# Mutating an antibody Fv against a bacterial RRM protein

The target is an RRM domain-containing protein from Burkholderiaceae.

Target sequence, possibly a single domain: MGELWIGNVEADVTPEEIKAFLGKYGLPPFDAIQYVPGSGDRPAVILTYENIDADTLRTFQPRIHNLFWKNRSIVVQVVPTRSEN

Starting Fv, numbered sequentially along each chain: VH: DVQLQESGPSLVKPSQTLSLTCSVTGDSISLDFWSWIRKFPGNRLEYMGYVNSDGSPGYNPSLKSRISITRDTSKNQYYLDLNSVTTEDTATYYCANFASEYWGQGTLVTVSA VL: DIVLTQSPATLSVTPGNSVSLSCRASQSLGIFLHWYQQKSHESPRLLIKYGKYLSSGIPSRFRGRGRGTRFRLSINSVETEDFGMYFCQQAKGDHATFGGGTKLEIK

The predicted pose of the binder on its target:
Amino acid sequence: MGELWIGNVEADVTPEEIKAFLGKYGLPPFDAIQYVPGSGDRPAVILTYENIDADTLRTFQPRIHNLFWKNRSIVVQVVPTRSEN
Amino acid sequence: DVQLQESGPSLVKPSQTLSLTCSVTGDSISLDFWSWIRKFPGNRLEYMGYVNSDGSPGYNPSLKSRISITRDTSKNQYYLDLNSVTTEDTATYYCANFASEYWGQGTLVTVSA
Amino acid sequence: DIVLTQSPATLSVTPGNSVSLSCRASQSLGIFLHWYQQKSHESPRLLIKYGKYLSSGIPSRFRGRGRGTRFRLSINSVETEDFGMYFCQQAKGDHATFGGGTKLEIK
């Protein structure tokens, strides 16, 4: 299980739009999405992948980090797990 | 609908550069990854490389010394240049998006003296 | 380099029977393996994504399973339009590679 943080997304972005976008870059559909509360004018989401670990997500992160999407340059980070200390 | 079309020479002499164009309609090339794949006689497929939506390429290590994949977003086209070809580069060349949902029809390129 | 080994190289089948094609990876792919069909004089067609998800428009008689280093493509009740080449492709990282293919032919 791994989690992907995507910041500076468009405020009205839908789960379906995110799945379509990430699919272009080789990521399967995420299993869960959380919209980050209190992200202000830089909205963010956390995506959960039940069948992809954090190390594997790190190989995809450079493909999508800093891409221009929906009029914003997105910020992509792999969420650390406790087992990654 | 997204459509891809390869164009370029069907015959190239050894030691020359093979240059192909993929024309994309129905979507902007700045919104996706775009790939080149080739199929050799005998049905072996080889992934050659891609160009990212930001213009940065990634290449098959076996080709890295002689391949270039570039794009022109104003023409909605991306390109393959393969230098110093030999008869072993004879293949059908395909363009496709990275997720491989859209493919061109393929173009046979023969390398022969 | 990730090496993909497909077996068998050729598989002869009478239409109506079921078959299973194998793809083995030299290192773990997780779920990042795709299956393609290529018929004579056609471009490759994506069948299965991420080991198990049917691509759009692919009949349900196609089924992918497996993860890690061992993957299978099953075709339940083979139809005459299914004959052709089948390739697996690893999609882990920036550089994809293909298996050598399995030819599915009429018995």
């Amino acid at each position: 299980m791994g989690e992907l943080w995507i910041g500076n997304v468009e405020a009205d972005v839908t789960p379906e739009e995110i799945k379509a976008f990430l699919g272009k870059y080789g990521l399967p559909p995420f299993d869960a999405i959380q919209y980050v509360p209190g992200s202000g004018d830089r909205p963010a989401v956390i995506l959960t992948y039940e069948n992809i670990d954090a190390d594997t997500l790190r190989t995809f992160q450079p493909r999508i980090h800093n891409l221009f999407w929906k009029n914003r340059s997105i910020v992509v980070q792999v969420v650390p797990t406790r087992s990654e200390n | 609908d997204v459509q891809l079309q390869e164009s370029g020479p069907s015959l190239v002499k050894p030691s020359q550069t093979l240059s192909l164009t993929c024309s994309v309609t129905g979507d902007s090339i700045s919104l996706d990854f775009w790939s080149w794949i080739r199929k050799f006689p005998g049905n072996r497929l080889e992934y050659m490389g891609y160009v990212n939506s930001d213009g940065s390429p990634g290449y098959n290590p076996s080709l890295k010394s002689r391949i270039s994949i570039t794009r022109d977003t104003s023409k909605n086209q991306y390109y393959l240049d393969l230098n110093s070809v030999t008869t072993e580069d004879t293949a059908t060349y395909y363009c496709a998006n990275f997720a491989s949902e859209y493919w061109g029809q393929g173009t046979l390129v023969t390398v022969s003296a | 380099d990730i090496v993909l080994t497909q077996s068998p190289a050729t598989l002869s089948v009478t239409p109506g029977n079921s078959v299973s094609l194998s793809c083995r990876a030299s290192q773990s792919l997780g779920i990042f393996l795709h299956w393609y069909q290529q018929k004579s004089h056609e471009s490759p067609r994506l069948l299965i994504k991420y080991g198990k998800y049917l691509s759009s428009g692919i009949p349900s008689r196609f089924r992918g399973r497996g993860r890690g280093t061992r993957f299978r493509l099953s075709i339940n009740s083979v139809e005459t339009e299914d004959f052709g080449m089948y390739f697996c492709q690893q999609a882990k990282g920036d550089h994809a590679t293909f298996g050598g293919g399995t030819k599915l032919e009429i018995k």

All structures and outcomes here are computed rather than measured, with each mutation's effect inferred from how a structure prediction model scores the interface.

## Trial 1: H:F33A/H:S53G

Predicted affinity rises sharply with H:F33A/H:S53G, which becomes the current lead. (H: and L: mark the binder's heavy and light chains; unprefixed residues are the target's.)

The starting Fv cannot be placed reliably on the target. Now H:Ala33 in CDR-H1 rests against Tyr25, while H:Gly53 in CDR-H2 brushes Tyr25 and Leu67. Both mutations remove bulk, which may let these loops settle around Tyr25, though neither is tested alone.

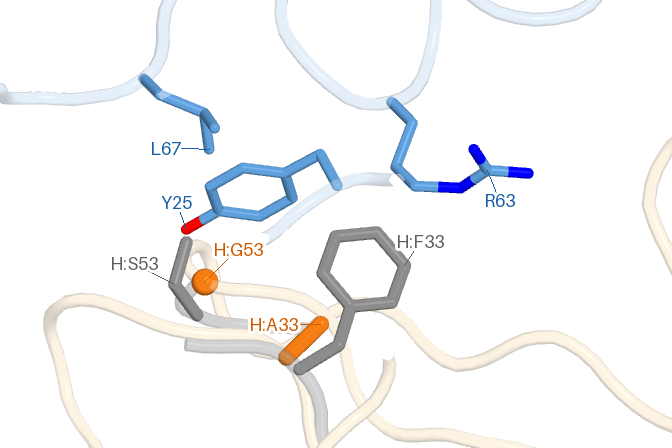
H:F33A/H:S53G with Tyr25, Arg63 and Leu67, showing old side chains in gray, new ones in orange and target residues in blue. These views use one predicted model apiece and draw its polar contacts as dashes; the text goes by what most predictions agree on, which may be fewer bonds.

## Trial 2: H:F98K/L:Y50A

H:F98K/L:Y50A is predicted to be highly damaging and is dropped. In CDR-H3, H:Phe98 lies against Tyr25 and Arg63, whereas lysine only grazes Tyr25 and Leu67. In CDR-L2, L:Tyr50 hydrogen-bonds to the backbone of Gly26 and Leu27 and reaches Pro28; alanine touches just Gly26. The Fv also binds in a different pose, suggesting that one or both rings help position it.

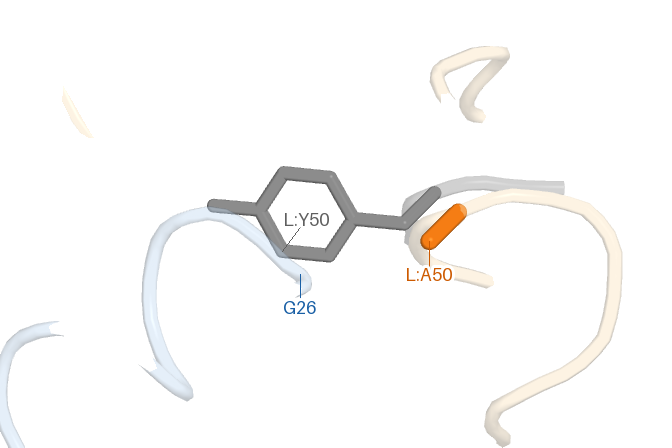
L:Y50A beside Gly26, with the old binder overlaid on the new pose.

## Trial 3: H:D27Y/H:G53M

With H:D27Y/H:G53M, computed binding goes down steeply, so the current lead stays. H:Asp27 has no consistent target contact, while H:Gly53 sits close to Tyr25 and Leu67. Methionine may be too large there, but the mutant has no trustworthy pose to confirm this.

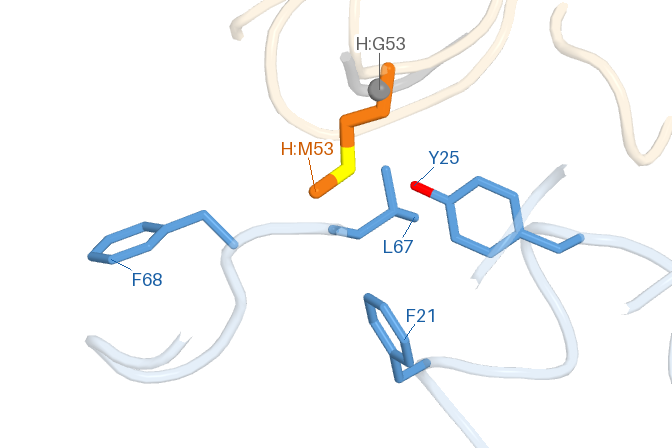
H:G53M with Phe21, Tyr25, Leu67 and Phe68.

## Trial 4: H:L31W/H:D32W

The pair H:L31W/H:D32W is far inferior by the score and is discarded. Beforehand, H:Leu31 skims Lys24 and Tyr25, and H:Asp32 leans on Lys24. Afterwards, H:Trp31 meets Phe68 and makes a backbone hydrogen bond to Tyr25, while H:Trp32 covers Phe21, Lys24 and Tyr25. H:Glu101 also gains a salt bridge with Lys24. These added contacts do not explain the decline; perhaps two large rings strain the fit of CDR-H1.

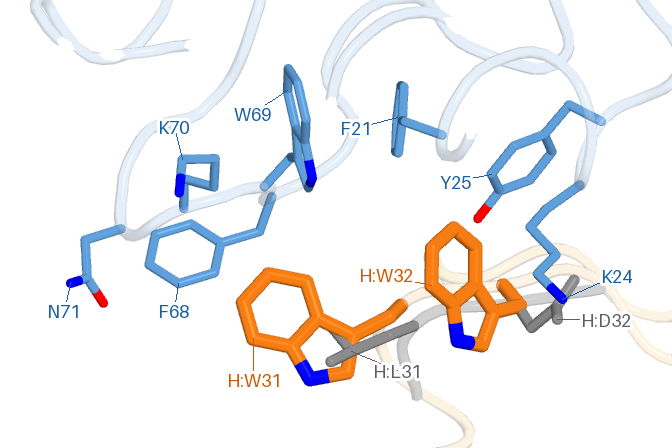
H:L31W/H:D32W among target residues including Phe21, Lys24, Tyr25 and Phe68.

## Trial 5: H:N52L/H:F98P

The modelled interaction gets much weaker with H:N52L/H:F98P, which is set aside. No reliable pose remains. Leucine cannot reproduce the side-chain hydrogen bond from H:Asn52 to the Arg63 backbone, and proline lacks the aromatic face that H:Phe98 offers Tyr25 and Arg63. Either loss could be responsible.

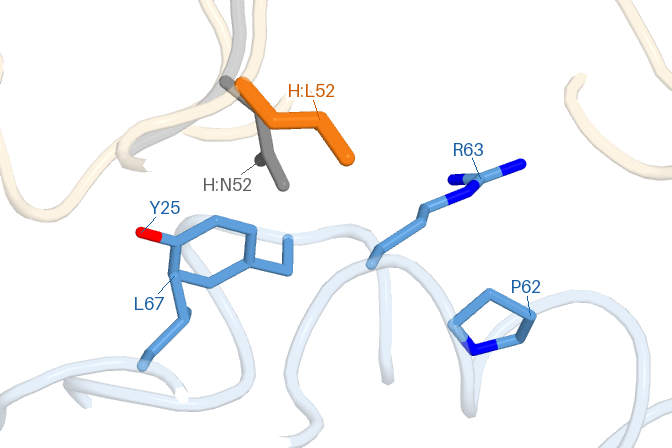
H:N52L with Tyr25, Pro62, Arg63 and Leu67.

## Trial 6: H:L31D/L:F32L

H:L31D/L:F32L is predicted to be advantageous, and both mutations join the current lead. Where H:Leu31 made only glancing contacts, H:Asp31 forms a backbone hydrogen bond to Lys24, and its negative charge may also suit that lysine. In CDR-L1, L:Leu32 keeps the phenylalanine's contacts with Pro28 and Phe60 but gives up Ile52 and Thr56. A smaller hydrophobe may fit this patch more comfortably, although the two effects cannot be separated.

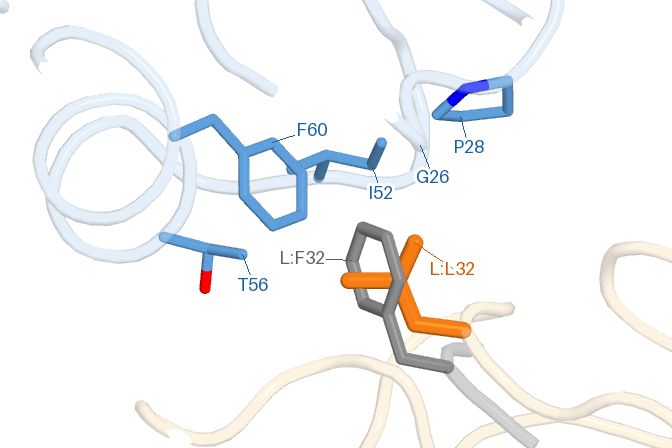
L:F32L facing Gly26, Pro28, Ile52, Thr56 and Phe60.

## Trial 7: H:D32H/L:Y53V

Predicted affinity falls with H:D32H/L:Y53V, and neither is kept. H:His32 still lies against Lys24 but lacks aspartate's complementary charge, and neighboring H:Asp31 loses its hydrogen bond to that lysine. Neither L:Tyr53 nor L:Val53 touches the target consistently, making the heavy-chain mutation the likelier cause.

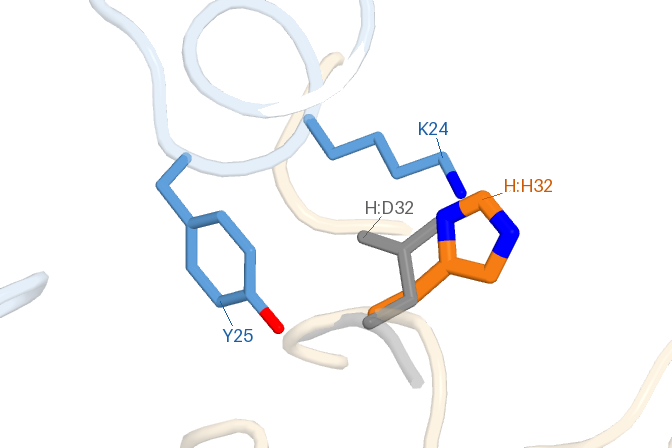
H:D32H next to Lys24 and Tyr25.

## Trial 8: H:Y50N/H:A99S

H:Y50N/H:A99S is predicted to be tolerated, with no clear gain, so the current lead stands. H:Asn50 loses the tyrosine's contact with Arg63, while H:Ser99 brushes Gly23 and Lys24 just as alanine does. That contact with Arg63 therefore seems dispensable, unless the serine compensates.

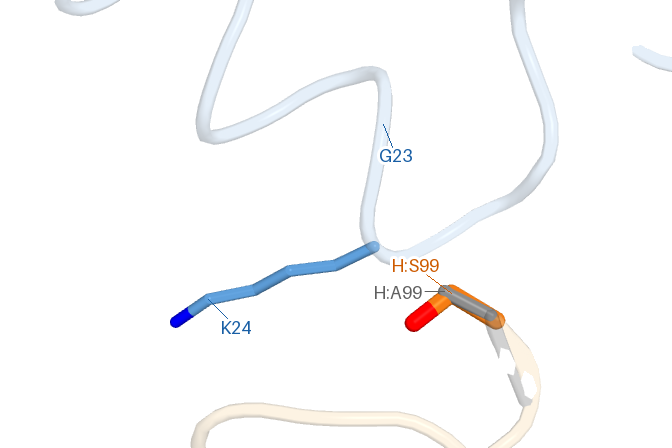
H:A99S near Gly23 and Lys24.

## Trial 9: H:Y50W/L:L32F

Computed binding goes far down with H:Y50W/L:L32F, and the pair is rejected. Despite its size, H:Trp50 makes less contact with Arg63 than tyrosine does. L:Phe32 restores the starting residue, adding Ile52 and Thr56 back to Pro28 and Phe60. Alongside trial 6, this suggests a preference for L:Leu32, but a poorly fitting tryptophan could also account for the result.

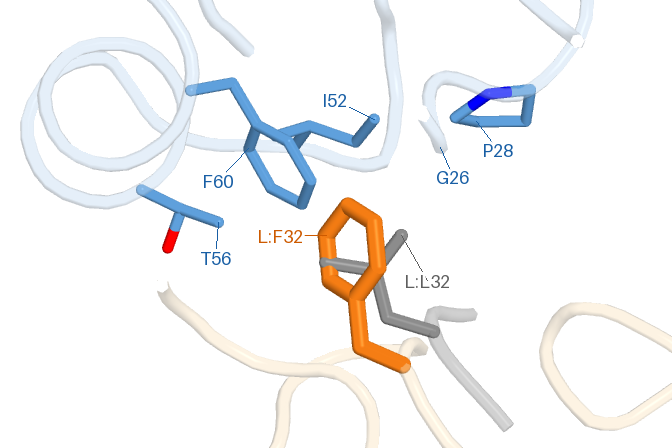
L:L32F with Gly26, Pro28, Ile52, Thr56 and Phe60.

## Trial 10: H:A33Y/L:K92T

After H:A33Y/L:K92T, the modelled interaction gets far weaker, leaving the current lead unchanged. L:Thr92, like the lysine, only skims Thr56, Thr59 and Phe60.

H:Tyr33 keeps alanine's contact with Tyr25 and extends to Arg63, hydrogen-bonding to its backbone. New backbone hydrogen bonds also link H:Asp31 to Tyr25 and L:Gly93 to Arg63. However, H:Tyr50 and H:Asn52 lose their interactions with Arg63, and H:Asp54 leaves Leu67. The ring probably displaces CDR-H2, consistent with the gain when H:Phe33 is removed in trial 1.

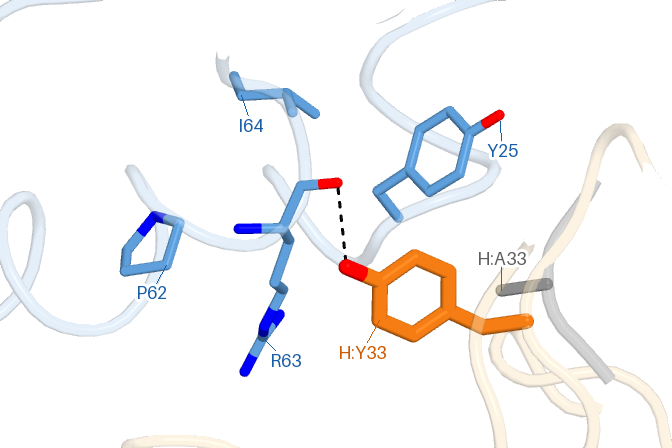
H:A33Y with Tyr25, Pro62, Arg63 and Ile64.

## Trial 11: H:D31W/H:D54I

H:D31W/H:D54I is inferior by the score and goes no further. H:Trp31 retains the backbone hydrogen bond to Lys24. H:Ile54 adds Asn66 to aspartate's contact with Leu67, which H:Asn52 now touches too. The contacts reveal no obvious penalty, though removing two negative charges near a surface bearing Lys24 and Arg63 may matter.

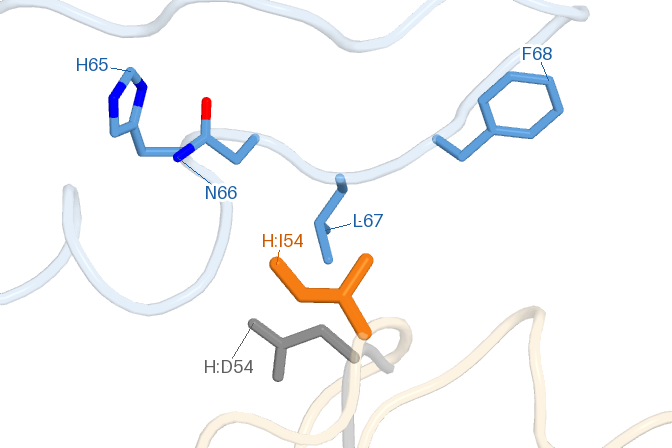
H:D54I beside His65, Asn66, Leu67 and Phe68.

## Trial 12: L:G30Q/L:Y53I

With L:G30Q/L:Y53I, computed binding goes up, and this design becomes the current lead. L:Gly30 merely grazes Asn51. Glutamine, whose amide can both donate and accept hydrogen bonds, lies along Ile52 and bonds to Thr56 and to the backbone and side chain of Asp53. Its neighbor L:Ile31 gains contact with Ile52.

In CDR-L2, L:Ile53 settles against the nonpolar ring of Pro29, whereas tyrosine has no lasting partner. Both mutations plausibly contribute by widening the light chain's footprint.

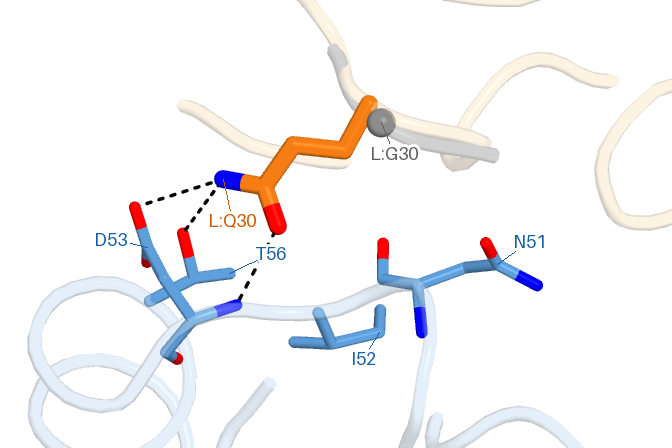
L:G30Q with Asn51, Ile52, Asp53 and Thr56.

## Trial 13: H:G53Y/L:Y50I

Predicted affinity falls sharply for H:G53Y/L:Y50I, so both are dropped. H:Tyr53 presses on Tyr25 and Leu67, which glycine only brushes, and hydrogen-bonds to the His65 backbone; H:Asp31 gains a backbone bond to Tyr25. Yet H:Tyr50, H:Asn52 and H:Asp54 lose their packing, suggesting a crowded CDR-H2. Meanwhile, L:Ile50 keeps only Pro28, forfeiting tyrosine's packing with Leu27 and Pro29 and its hydrogen bonds to the target's backbone.

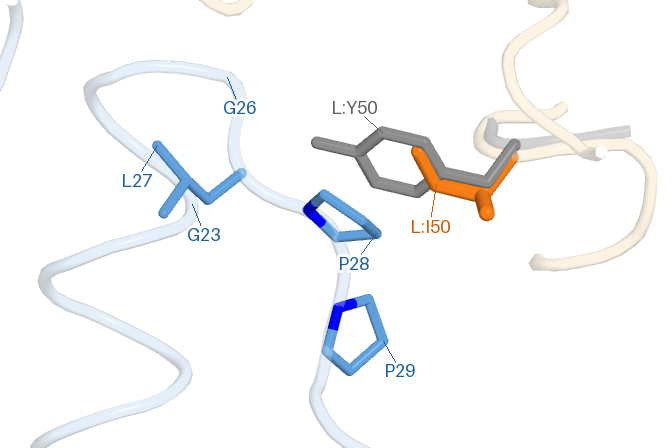
L:Y50I with Gly23, Gly26, Leu27, Pro28 and Pro29.

## Trial 14: H:F98Y/L:L32P

H:F98Y/L:L32P is predicted to be damaging and is not retained. H:Tyr98 preserves the contacts with Tyr25, Gly26 and Arg63 and adds a hydrogen bond to Arg63, against which H:Asn52 now also packs. L:Pro32, however, loses leucine's hold on Pro28, Ile52 and Phe60. L:Ile31 trades Asn51 for Phe60, and framework residue L:Arg67 loses its hydrogen bond to Asn51. Proline probably reshapes CDR-L1, leaving the tyrosine's own effect unknown.

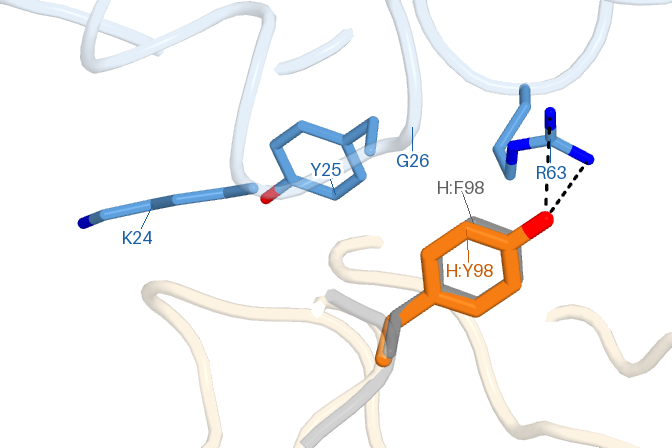
H:F98Y among Lys24, Tyr25, Gly26 and Arg63.

## Trial 15: H:D32E/L:I31M

Computed binding holds about level with H:D32E/L:I31M, and the current lead stays. H:Glu32 preserves both the negative charge and the Lys24 contact, while L:Met31 meets Pro28, Asn51 and Ile52 as isoleucine does. H:Asp31 again loses its hydrogen bond, this time without an evident cost, hinting that charge is the more important loss in trial 7.

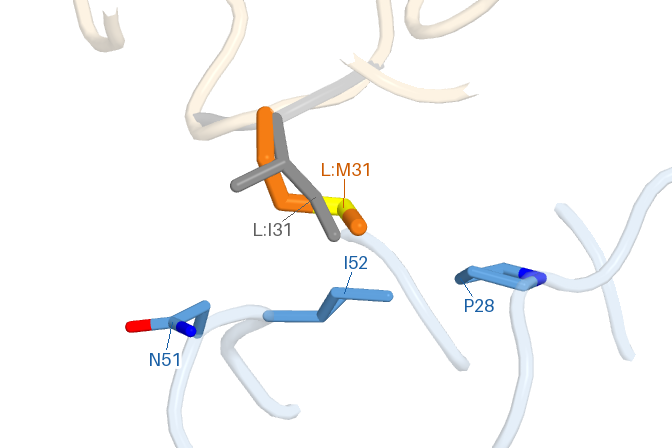
L:I31M beside Pro28, Asn51 and Ile52.

## The resulting design

The overall best comes from trial 12 and carries H:L31D/H:F33A/H:S53G and L:G30Q/L:F32L/L:Y53I. It is far superior to the start by the score, and its interface is confidently predicted.

Final sequence: VH: DVQLQESGPSLVKPSQTLSLTCSVTGDSISDDAWSWIRKFPGNRLEYMGYVNGDGSPGYNPSLKSRISITRDTSKNQYYLDLNSVTTEDTATYYCANFASEYWGQGTLVTVSA VL: DIVLTQSPATLSVTPGNSVSLSCRASQSLQILLHWYQQKSHESPRLLIKYGKILSSGIPSRFRGRGRGTRFRLSINSVETEDFGMYFCQQAKGDHATFGGGTKLEIK

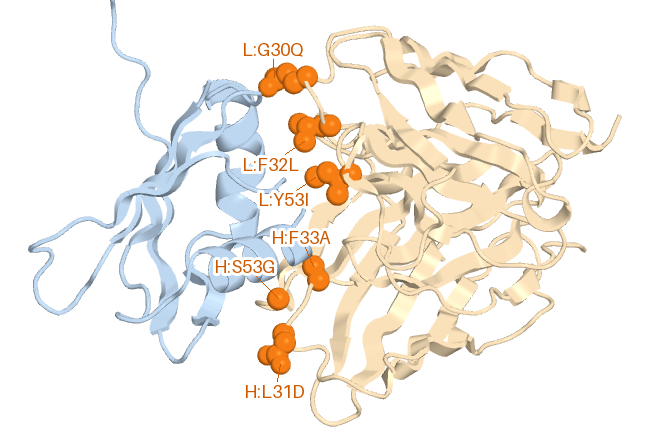
The whole complex, with the target in pale blue, the binder in pale orange and side chains that differ from the start as orange spheres.

## What this target wants from a binder

Because the mutations come in pairs, preferences at single positions remain inferences. Around Tyr25 and Arg63, the predictions favor the small H:Ala33 and H:Gly53, a hydrogen-bonding H:Asn52 and an aromatic H:Phe98. They also favor acidic residues near Lys24: H:Asp31, with either H:Asp32 or H:Glu32.

On the light chain, they favor L:Tyr50 bonding to the backbone of Gly26 and Leu27, and polar L:Gln30 reaching Asp53 and Thr56. Medium-sized hydrophobes (L:Ile31, L:Leu32 and L:Ile53) suit the surface formed by Pro28, Pro29, Ile52 and Phe60.

The predictions argue against adding bulk in CDR-H1 and CDR-H2, replacing L:Tyr50 with a smaller nonpolar residue, or putting proline in place of H:Phe98 or L:Leu32. Large side chains often gain contacts here while predicted affinity falls, so check what their neighbors lose.